The target is a virion structural protein.

Target sequence: MAFTIFENMAKPGDDLYYDPDFRLVLETHLNILINRAAAREDIPLDLFYQYEGDFYGYLVEKGISPEYHFIHLRMNGMTNPNQFAKEMRDDSNPLVRPVLIRPNQNLIDGIVRLYMSRKFK

Starting antibody Fv, with heavy (HC) and light (LC) chains each numbered sequentially: VH: EVQLQQSGPGLVKPSQTLSLTCAISGDSDPDSVSDWNWIRQSPSRGLEWLGRTYFFYKWRNDYAVSVKSRITINPDTSKNQFSLQLNSVTPEDTAVYYCARLLIYLDPSSYIEKMDVWGQGTMVTVSS VL: QAVVTQPASVSGSPGQSITISCTGTSSDSFEYMAISWYQQHPGKAPKLIIYEDSERPSGISYRFSGSKSGNTASLTISGLQAEDEANYYCSSFDDKVSFGGGTKVTVL

Computed backbone of the complex, before any changes:
């Protein structure tokens, strides 16, 4: 039945976003997360360098909750928050502003709904 | 295949509540989740999305701003149905009302979000 | 929520190709939204013909194709036939759904 499968899903908690199995699902869908992102925002250069090596600090400045920090990290091409402003720079064109790729919350929620219903396990 | 069958009265008096039901039958793809929508259509306004209900660890609703103060969409999981209630109707609420499924399916190489199944439509006239 | 616009009507002769546009009016995010197209004959429910900008559901003729570039999505009907005479609607999806005003296709 279309309703009954989803009524039996466990309540997801913040710990889901730290679960290695769930992170693998996010990794395998990274291209679609990027292609359907909610926004691509210019990062002001002064903030870009102010938060050098501190990507999660920049995300806190933007008001982004910690459980979403990993998704932001990976969607923006980094594996470690210390890479911010060190490895996102385009040295071939220093006038090009860096951007922050923001995930689409509805798409994330869809992935969570599918994961919690055991569609990916 | 999922099928949607609508029911409810076609005539409603002004200031009363419009109430429609959409029955869900058939089998869905077990690898998918769905949002359950109401849309209406009138000659003057065209197609207008009214809102949805969907399950994300609890049932949730999302409503169009234009009707948010008057609308309620409720799932009834025991009957495999979902309903529309629109309060305080006026003749401007006269329309054909549709229920529709938005299918969400994700795999490693695909992103699918499609409103693929529609009910047959219910003409609702708001008149004295 | 994005608002989309469509021309009121488009016409073509049998066998020709026609294109219907769907343009975002006030959203920088249109490019990242999923665009769908619907065909509706009189007295019938809308029928999905294109989703995800360019994908066809099973059973939809390859004569229907969709594309999106920048702030504009397009539906192209090639090999126009009499049964293609109908109203066509685009829609955009984000956290809410928005429909265009519809385009009446007339086959001459």
């Amino acid at each position: 039945m279309a309703f009954t499968i989803f009524e039996n899903m466990a309540k997801p908690g913040d710990d889901l976003y730290y679960d290695p199995d769930f992170r693998l699902v996010l990794e395998t869908h990274l291209n679609i997360l990027i292609n359907r992102a909610a926004a691509r925002e210019d990062i002001p250069l002064d903030l870009f360098y102010q938060y050098e090596g501190d990507f999660y600090g920049y995300l806190v400045e933007k008001g982004i909750s910690p459980e979403y920090h990993f998704i932001h990290l990976r969607m923006n091409g980094m594996t470690n928050p210390n890479q911010f402003a060190k490895e996102m720079r385009d040295d071939s064109n220093p006038l090009v502003r860096p951007v922050l790729i923001r995930p689409n919350q509805n798409l994330i929620d869809g992935i969570v709904r599918l994961y919690m219903s055991r569609k990916f396990k | 295949e999922v099928q949607l069958q609508q029911s409810g009265p076609g005539l409603v008096k002004p200031s009363q509540t419009l109430s429609l039901t959409c029955a869900i039958s058939g089998d869905s793809d077990p690898d998918s989740v769905s949002d359950w929508n109401w849309i209406r259509q009138s000659p003057s306004r065209g197609l207008e999305w009214l809102g949805r209900t969907y399950f994300f660890y609890k049932w949730r609703n999302d409503y169009a701003v234009s009707v948010k103060s008057r609308i309620t969409i409720n799932p009834d999981t025991s009957k495999n149905q979902f309903s529309l209630q629109l309060n305080s109707v006026t003749p401007e609420d006269t329309a054909v009302y549709y229920c529709a499924r938005l299918l969400i399916y994700l795999d490693p190489s695909s992103y699918i979000e499609k409103m693929d199944v529609w009910g047959q439509g219910t003409m609702v006239t708001v008149s004295s | 929520q994005a608002v989309v616009t469509q021309p009121a009507s488009v016409s073509g002769s049998p066998g020709q190709s026609i294109t219907i546009s769907c343009t975002g009016t006030s959203s920088d995010s249109f490019e990242y939204m999923a665009i769908s197209w619907y065909q509706q004959h009189p007295g019938k429910a809308p029928k999905l013909i294109i989703y995800e900008d360019s994908e066809r559901p099973s059973g939809i003729s390859y004569r229907f194709s969709g594309s999106k570039s920048g702030n504009t999505a397009s539906l192209t009907i090639s090999g126009l036939q009499a049964e293609d005479e109908a109203n066509y609607y685009c829609s955009s999806f984000d956290d809410k759904v928005s429909f265009g005003g519809g385009t009446k296709v007339t086959v001459l």

All structures and outcomes here come from computational predictions of the binding interface, not from measurements.

## Variant 1: HC P108K

What does a lysine do in place of HC P108, in CDR-H3?

Result: The substitution is predicted to be neutral. The proline only grazes the target's T28 and H29, and the lysine grazes H29 alone. HC L106 loses its contact with target I111, but the new charge finds no partner. The starting design remains the running best.

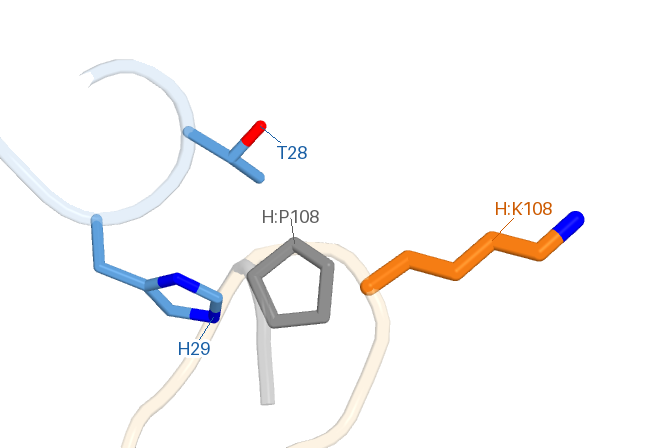
HC P108K beside target T28 and H29, with the old side chain in gray, the new one in orange and target residues in blue. The close-ups each come from a single predicted structure, whose polar contacts are dashed; the text follows the consensus of the predictions, so the two can differ.

## Variant 2: HC S28A and S34G

How do two smaller CDR-H1 residues, HC S28A and S34G, compare with the serines?

Result: The variant ranks lower and is set aside. Position 28 has no steady target contact either way. HC S34 makes a backbone hydrogen bond with target R113, which fades to a slight touch with glycine, perhaps because the loop becomes more flexible. Elsewhere, target R36 trades its salt bridge with LC D53 for one with HC E113. Neither substitution can be blamed alone.

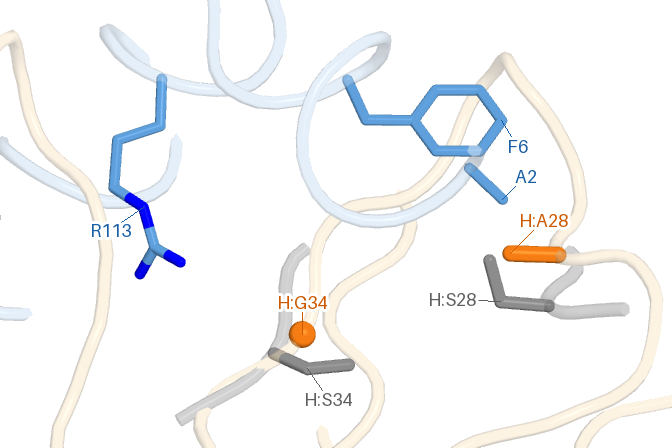
HC S34G and S28A with target A2, F6 and R113.

## Variant 3: HC L106I and LC A34V

What happens with HC L106I in CDR-H3 and LC A34V in CDR-L1?

Result: Predicted binding is stronger, and this becomes the running best. HC L106 lies against target H29, I111 and L114. The isoleucine leaves H29 and covers L107, G110, I111 and L114, a nonpolar helix face that plausibly suits its branched shape. LC A34 brushes target R36, while the valine has no steady contact.

The pose also shifts. HC D31 gains a salt bridge with target R118, HC Y57 reaches V112 and HC P108 meets T28. Target R36 loses its salt bridge with LC D53 but also escapes the like charge of LC K68. The gain belongs to the pair.

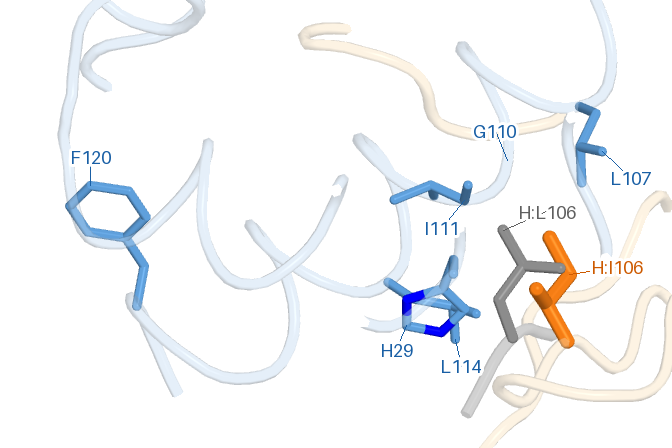
HC L106I among target H29, L107, G110, I111, L114 and F120.

## Variant 4: HC F55I

How does CDR-H2 respond when HC F55I swaps an aromatic ring for a branched chain?

Result: The variant ranks higher and takes over as the running best. Both residues rest against target F6 and make a backbone hydrogen bond with R113, so the local contacts do not explain the gain. The differences lie farther off: HC D31 moves its salt bridge from target R118 to K121, and both HC D31 and I106 gain backbone hydrogen bonds with R118. The smaller side chain may let the loops settle differently along that helix.

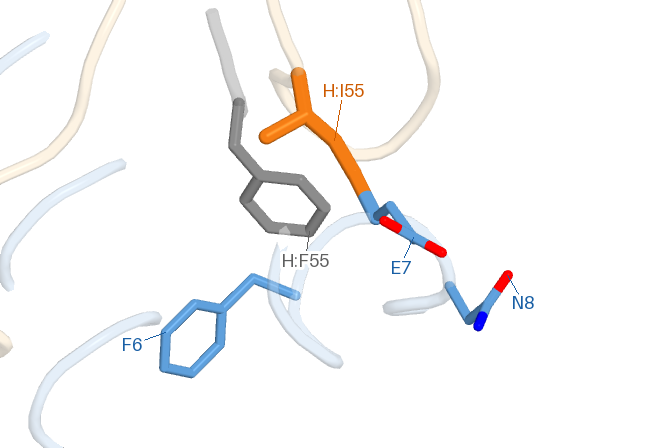
HC F55I near target F6, E7 and N8.

## Variant 5: HC P30E and LC D94E

What is the effect of two glutamates, HC P30E in CDR-H1 and LC D94E in CDR-L3?

Result: The pair is predicted to be deleterious and is dropped. Both sites turn faint contacts into polar ones: HC E30 forms a salt bridge with target K121, and LC E94 a backbone hydrogen bond with N106. However, HC D31 loses its own bridge to K121, so that lysine merely changes partners. HC I55 also comes away from target F6, and HC Y57 from V112. The lost packing may outweigh the new bonds.

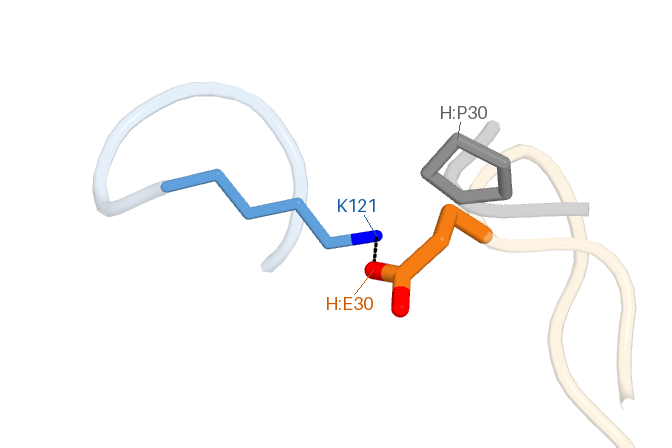
HC P30E next to target K121.

## Variant 6: HC Y54W and Y105K

What if two tyrosines change, through HC Y54W in CDR-H2 and Y105K in CDR-H3?

Result: This variant ranks worse, so the running best stands. The tryptophan lies against target R113 just as the tyrosine does, with no new partner. HC Y105 skims target L114 and R118, and the lysine skims only L114. HC I106 loses its backbone hydrogen bond with R118, and HC Y57 its contact with V112. A positive charge may be unwelcome near R118, though the two substitutions are not separated.

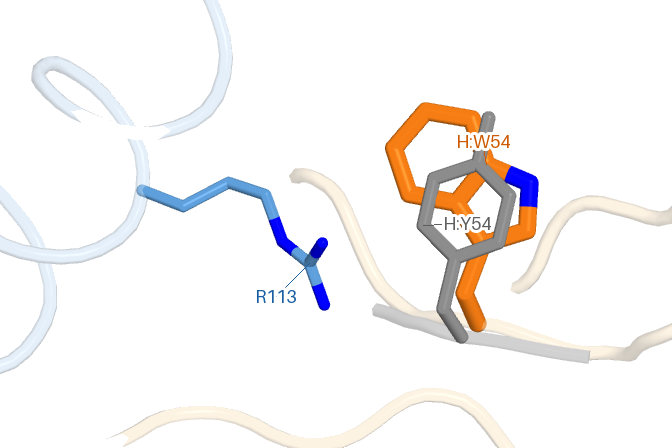
HC Y54W beside target R113.

## Variant 7: HC F56Q

How does the polar substitution HC F56Q fare in CDR-H2?

Result: It ranks far lower and is discarded. HC F56 sits against target D109, V112 and R113, and with glutamine the complex can no longer be placed with confidence. The ring probably covers the valine and the nonpolar stems of its charged neighbors, a job that suits an amide poorly.

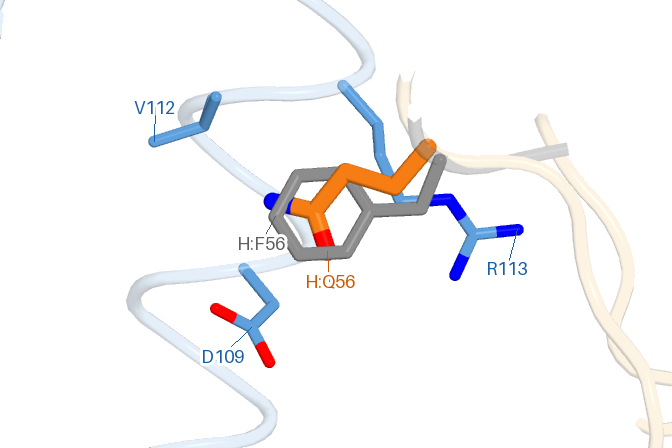
HC F56Q with target D109, V112 and R113.

## Variant 8: HC S32T

What does one extra methyl group, from HC S32T, do to CDR-H1?

Result: Predicted binding is much weaker, and the serine stays. Either residue only just reaches target L114, which says little about so large a drop. Two backbone hydrogen bonds disappear elsewhere, between HC I106 and target R118 and between HC Y111 and target R36. Threonine's branching may disturb the loop and, through it, CDR-H3.

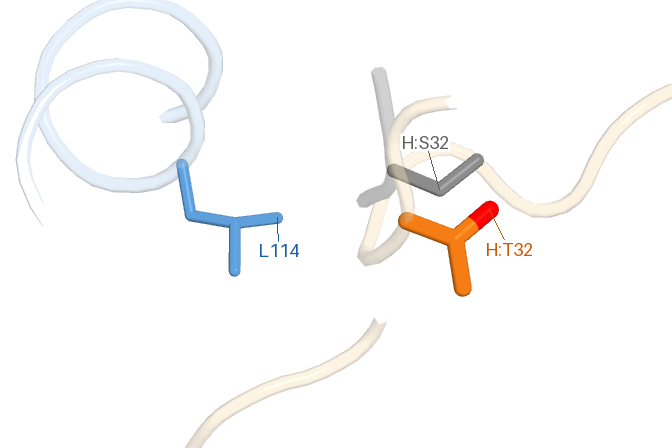
HC S32T near target L114.

## Variant 9: HC S28R and D31N

What follows when HC S28R and D31N make CDR-H1 more positive?

Result: The variant ranks far worse and is not kept. In the running best, HC S28 hydrogen bonds to the backbone of target M1, whereas the arginine finds no steady partner. HC D31 has a backbone hydrogen bond with target R118 and a salt bridge with K121, while asparagine offers only a hydrogen bond to R118. The charge shift likely suits this basic stretch of the target poorly, but each substitution's share is unknown.

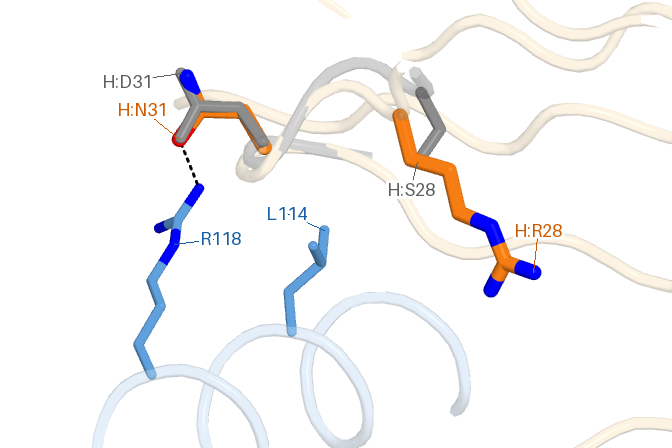
HC D31N and S28R with target L114 and R118, the old binder laid onto the new pose.

## Variant 10: HC Y111V and LC D95E

How do HC Y111V in CDR-H3 and LC D95E in CDR-L3 affect the design?

Result: Together they are predicted to be beneficial, giving a new running best. HC Y111 contacts target R36 and L107 and makes a backbone hydrogen bond with R36. Valine gives up that bond but keeps both contacts and adds I32, so a compact nonpolar group may fit better here. LC position 95 stays at the fringe of target N106. Framework residue HC F82 gains a contact with target F3, while the salt bridge from HC D31 to K121 is lost. Neither substitution is tested alone.

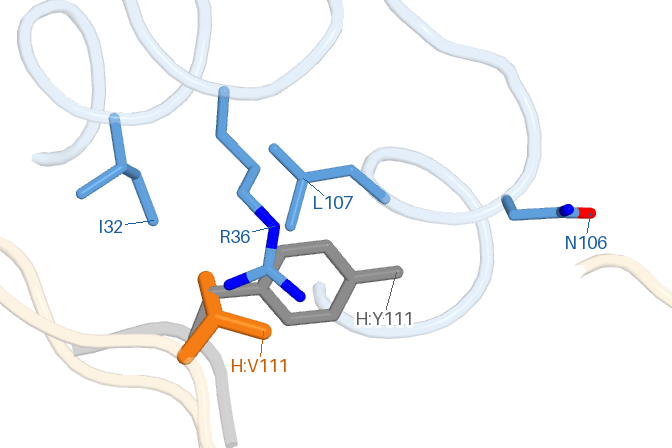
HC Y111V among target I32, R36, N106 and L107.

## Variant 11: HC I55N and S110R

What comes of HC I55N in CDR-H2 combined with S110R in CDR-H3?

Result: The ranking is about the same, and the running best is unchanged. Asparagine keeps the backbone hydrogen bond with target R113 but loses isoleucine's contact with F6, and HC W59 no longer leans on target E7. Serine and arginine at 110 both just brush target I32. Unless the substitutions offset each other, the F6 contact seems dispensable.

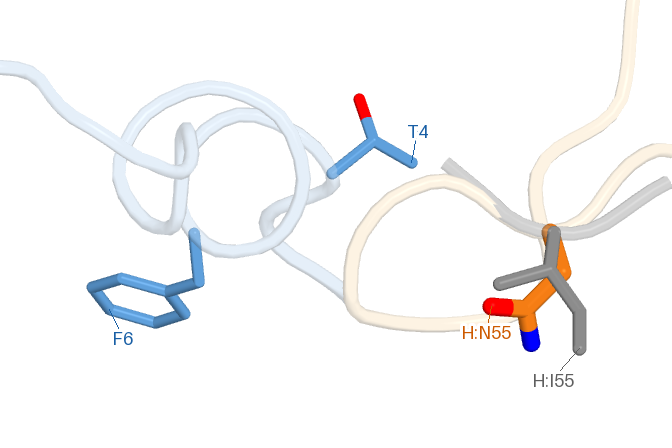
HC I55N near target T4 and F6.

## Variant 12: HC Y54F and F56L

How does CDR-H2 take HC Y54F together with F56L?

Result: Predicted binding is essentially unchanged, so the pair is not adopted. Phenylalanine at 54 still lies against target R113, suggesting that the hydroxyl matters little. Leucine at 56 keeps the contacts with D109, V112 and R113. HC Y57 gains target L16, while HC I24 loses F3 and HC W36 loses A2 and F3.

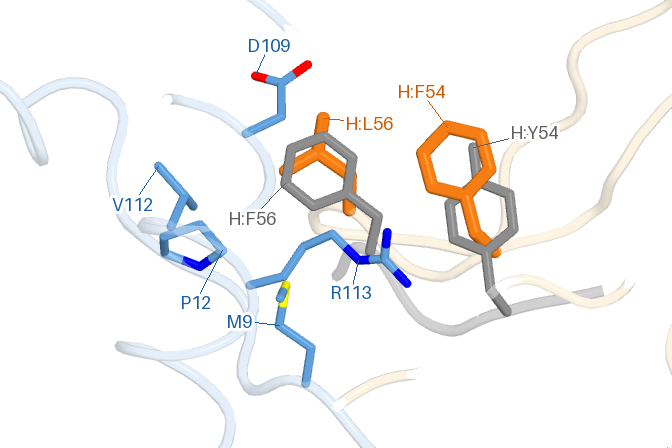
HC F56L and Y54F with target M9, P12, D109, V112 and R113.

## Variant 13: HC F56L

What does HC F56L do on its own?

Result: It is predicted to be neutral, and the phenylalanine stays. Leucine again covers target D109, V112 and R113, and the same contacts with A2 and F3 vanish, so those losses do not require Y54F. Set beside F56Q, this suggests that position 56 needs nonpolar bulk, though not necessarily a ring.

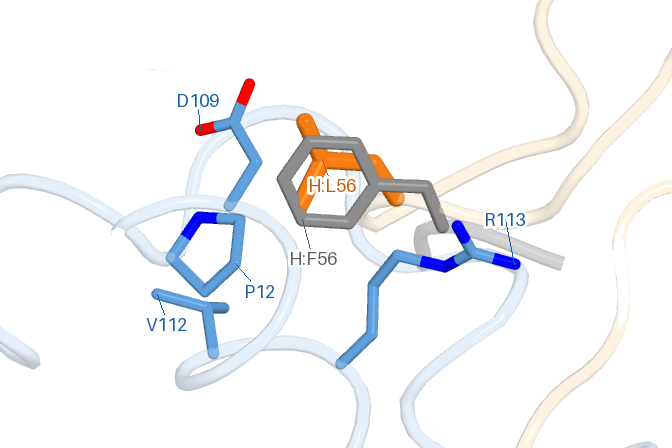
HC F56L with target P12, D109, V112 and R113.

## Variant 14: HC S34A and I55E

What is the effect of HC S34A in CDR-H1 with I55E in CDR-H2?

Result: The variant ranks about level with the running best and does not replace it. Both positions keep their backbone hydrogen bonds with target R113, which the earlier glycine at 34 did not. Glutamate loses the contact with target F6, and HC I24 and W36 again slip off the target's N-terminus. Backbone bonding may matter more than these particular side chains.

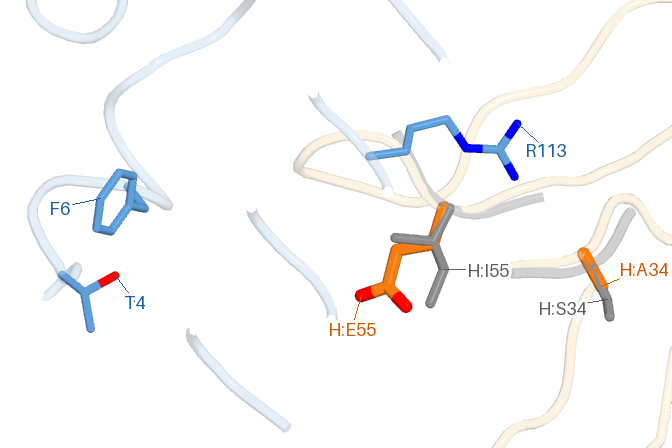
HC I55E and S34A with target T4, F6 and R113.

## The final design

The overall best is variant 10, which carries HC F55I, L106I and Y111V with LC A34V and D95E. It ranks far higher than the starting design, and its predicted interface is moderately confident.

Final sequence: VH: EVQLQQSGPGLVKPSQTLSLTCAISGDSDPDSVSDWNWIRQSPSRGLEWLGRTYIFYKWRNDYAVSVKSRITINPDTSKNQFSLQLNSVTPEDTAVYYCARLLIYIDPSSVIEKMDVWGQGTMVTVSS VL: QAVVTQPASVSGSPGQSITISCTGTSSDSFEYMVISWYQQHPGKAPKLIIYEDSERPSGISYRFSGSKSGNTASLTISGLQAEDEANYYCSSFDEKVSFGGGTKVTVL

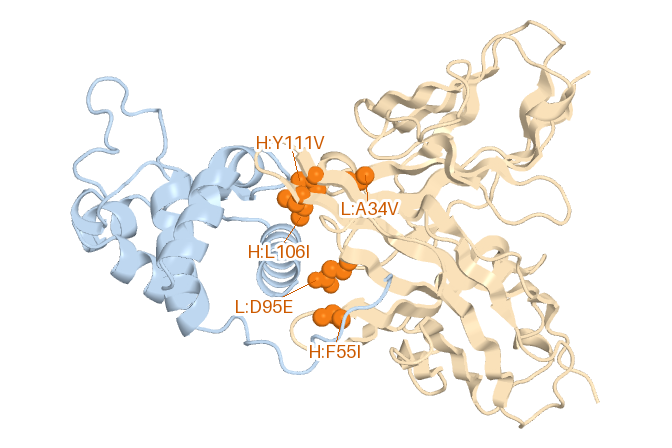
The whole final complex, with the target in pale blue, the binder in pale orange and side chains that differ from the start as orange spheres.

## What this target wants

The predictions favor a binder built around the target helix that carries R113. That arginine takes a salt bridge from HC D35, backbone hydrogen bonds from HC 34 and 55, and packing from HC V33, Y54 and F56. Position 56 appears to need a sizable hydrophobic residue, either phenylalanine or leucine. Tyrosine or phenylalanine serves at 54. Position 55 improves with isoleucine over phenylalanine, yet tolerates polar residues in the pairs tried.

In CDR-H3, the favored designs use branched nonpolar side chains: isoleucine at 106 against target L107, G110, I111 and L114, and valine at 111 against I32, R36 and L107. Each arrives alongside a light chain substitution. LC E52 pairs with target R36, and HC I24, W36, T77 and F82 gather around target F3, although some of that packing can go with little predicted cost.

The predictions also favor keeping HC S32 and an acidic HC D31 facing target R118 and K121. They argue against glutamine at HC 56 and threonine at HC 32. Less certainly, since these come in pairs, they disfavor glycine at HC 34, added positive charge near R118, and new polar bonds that come at the expense of existing packing.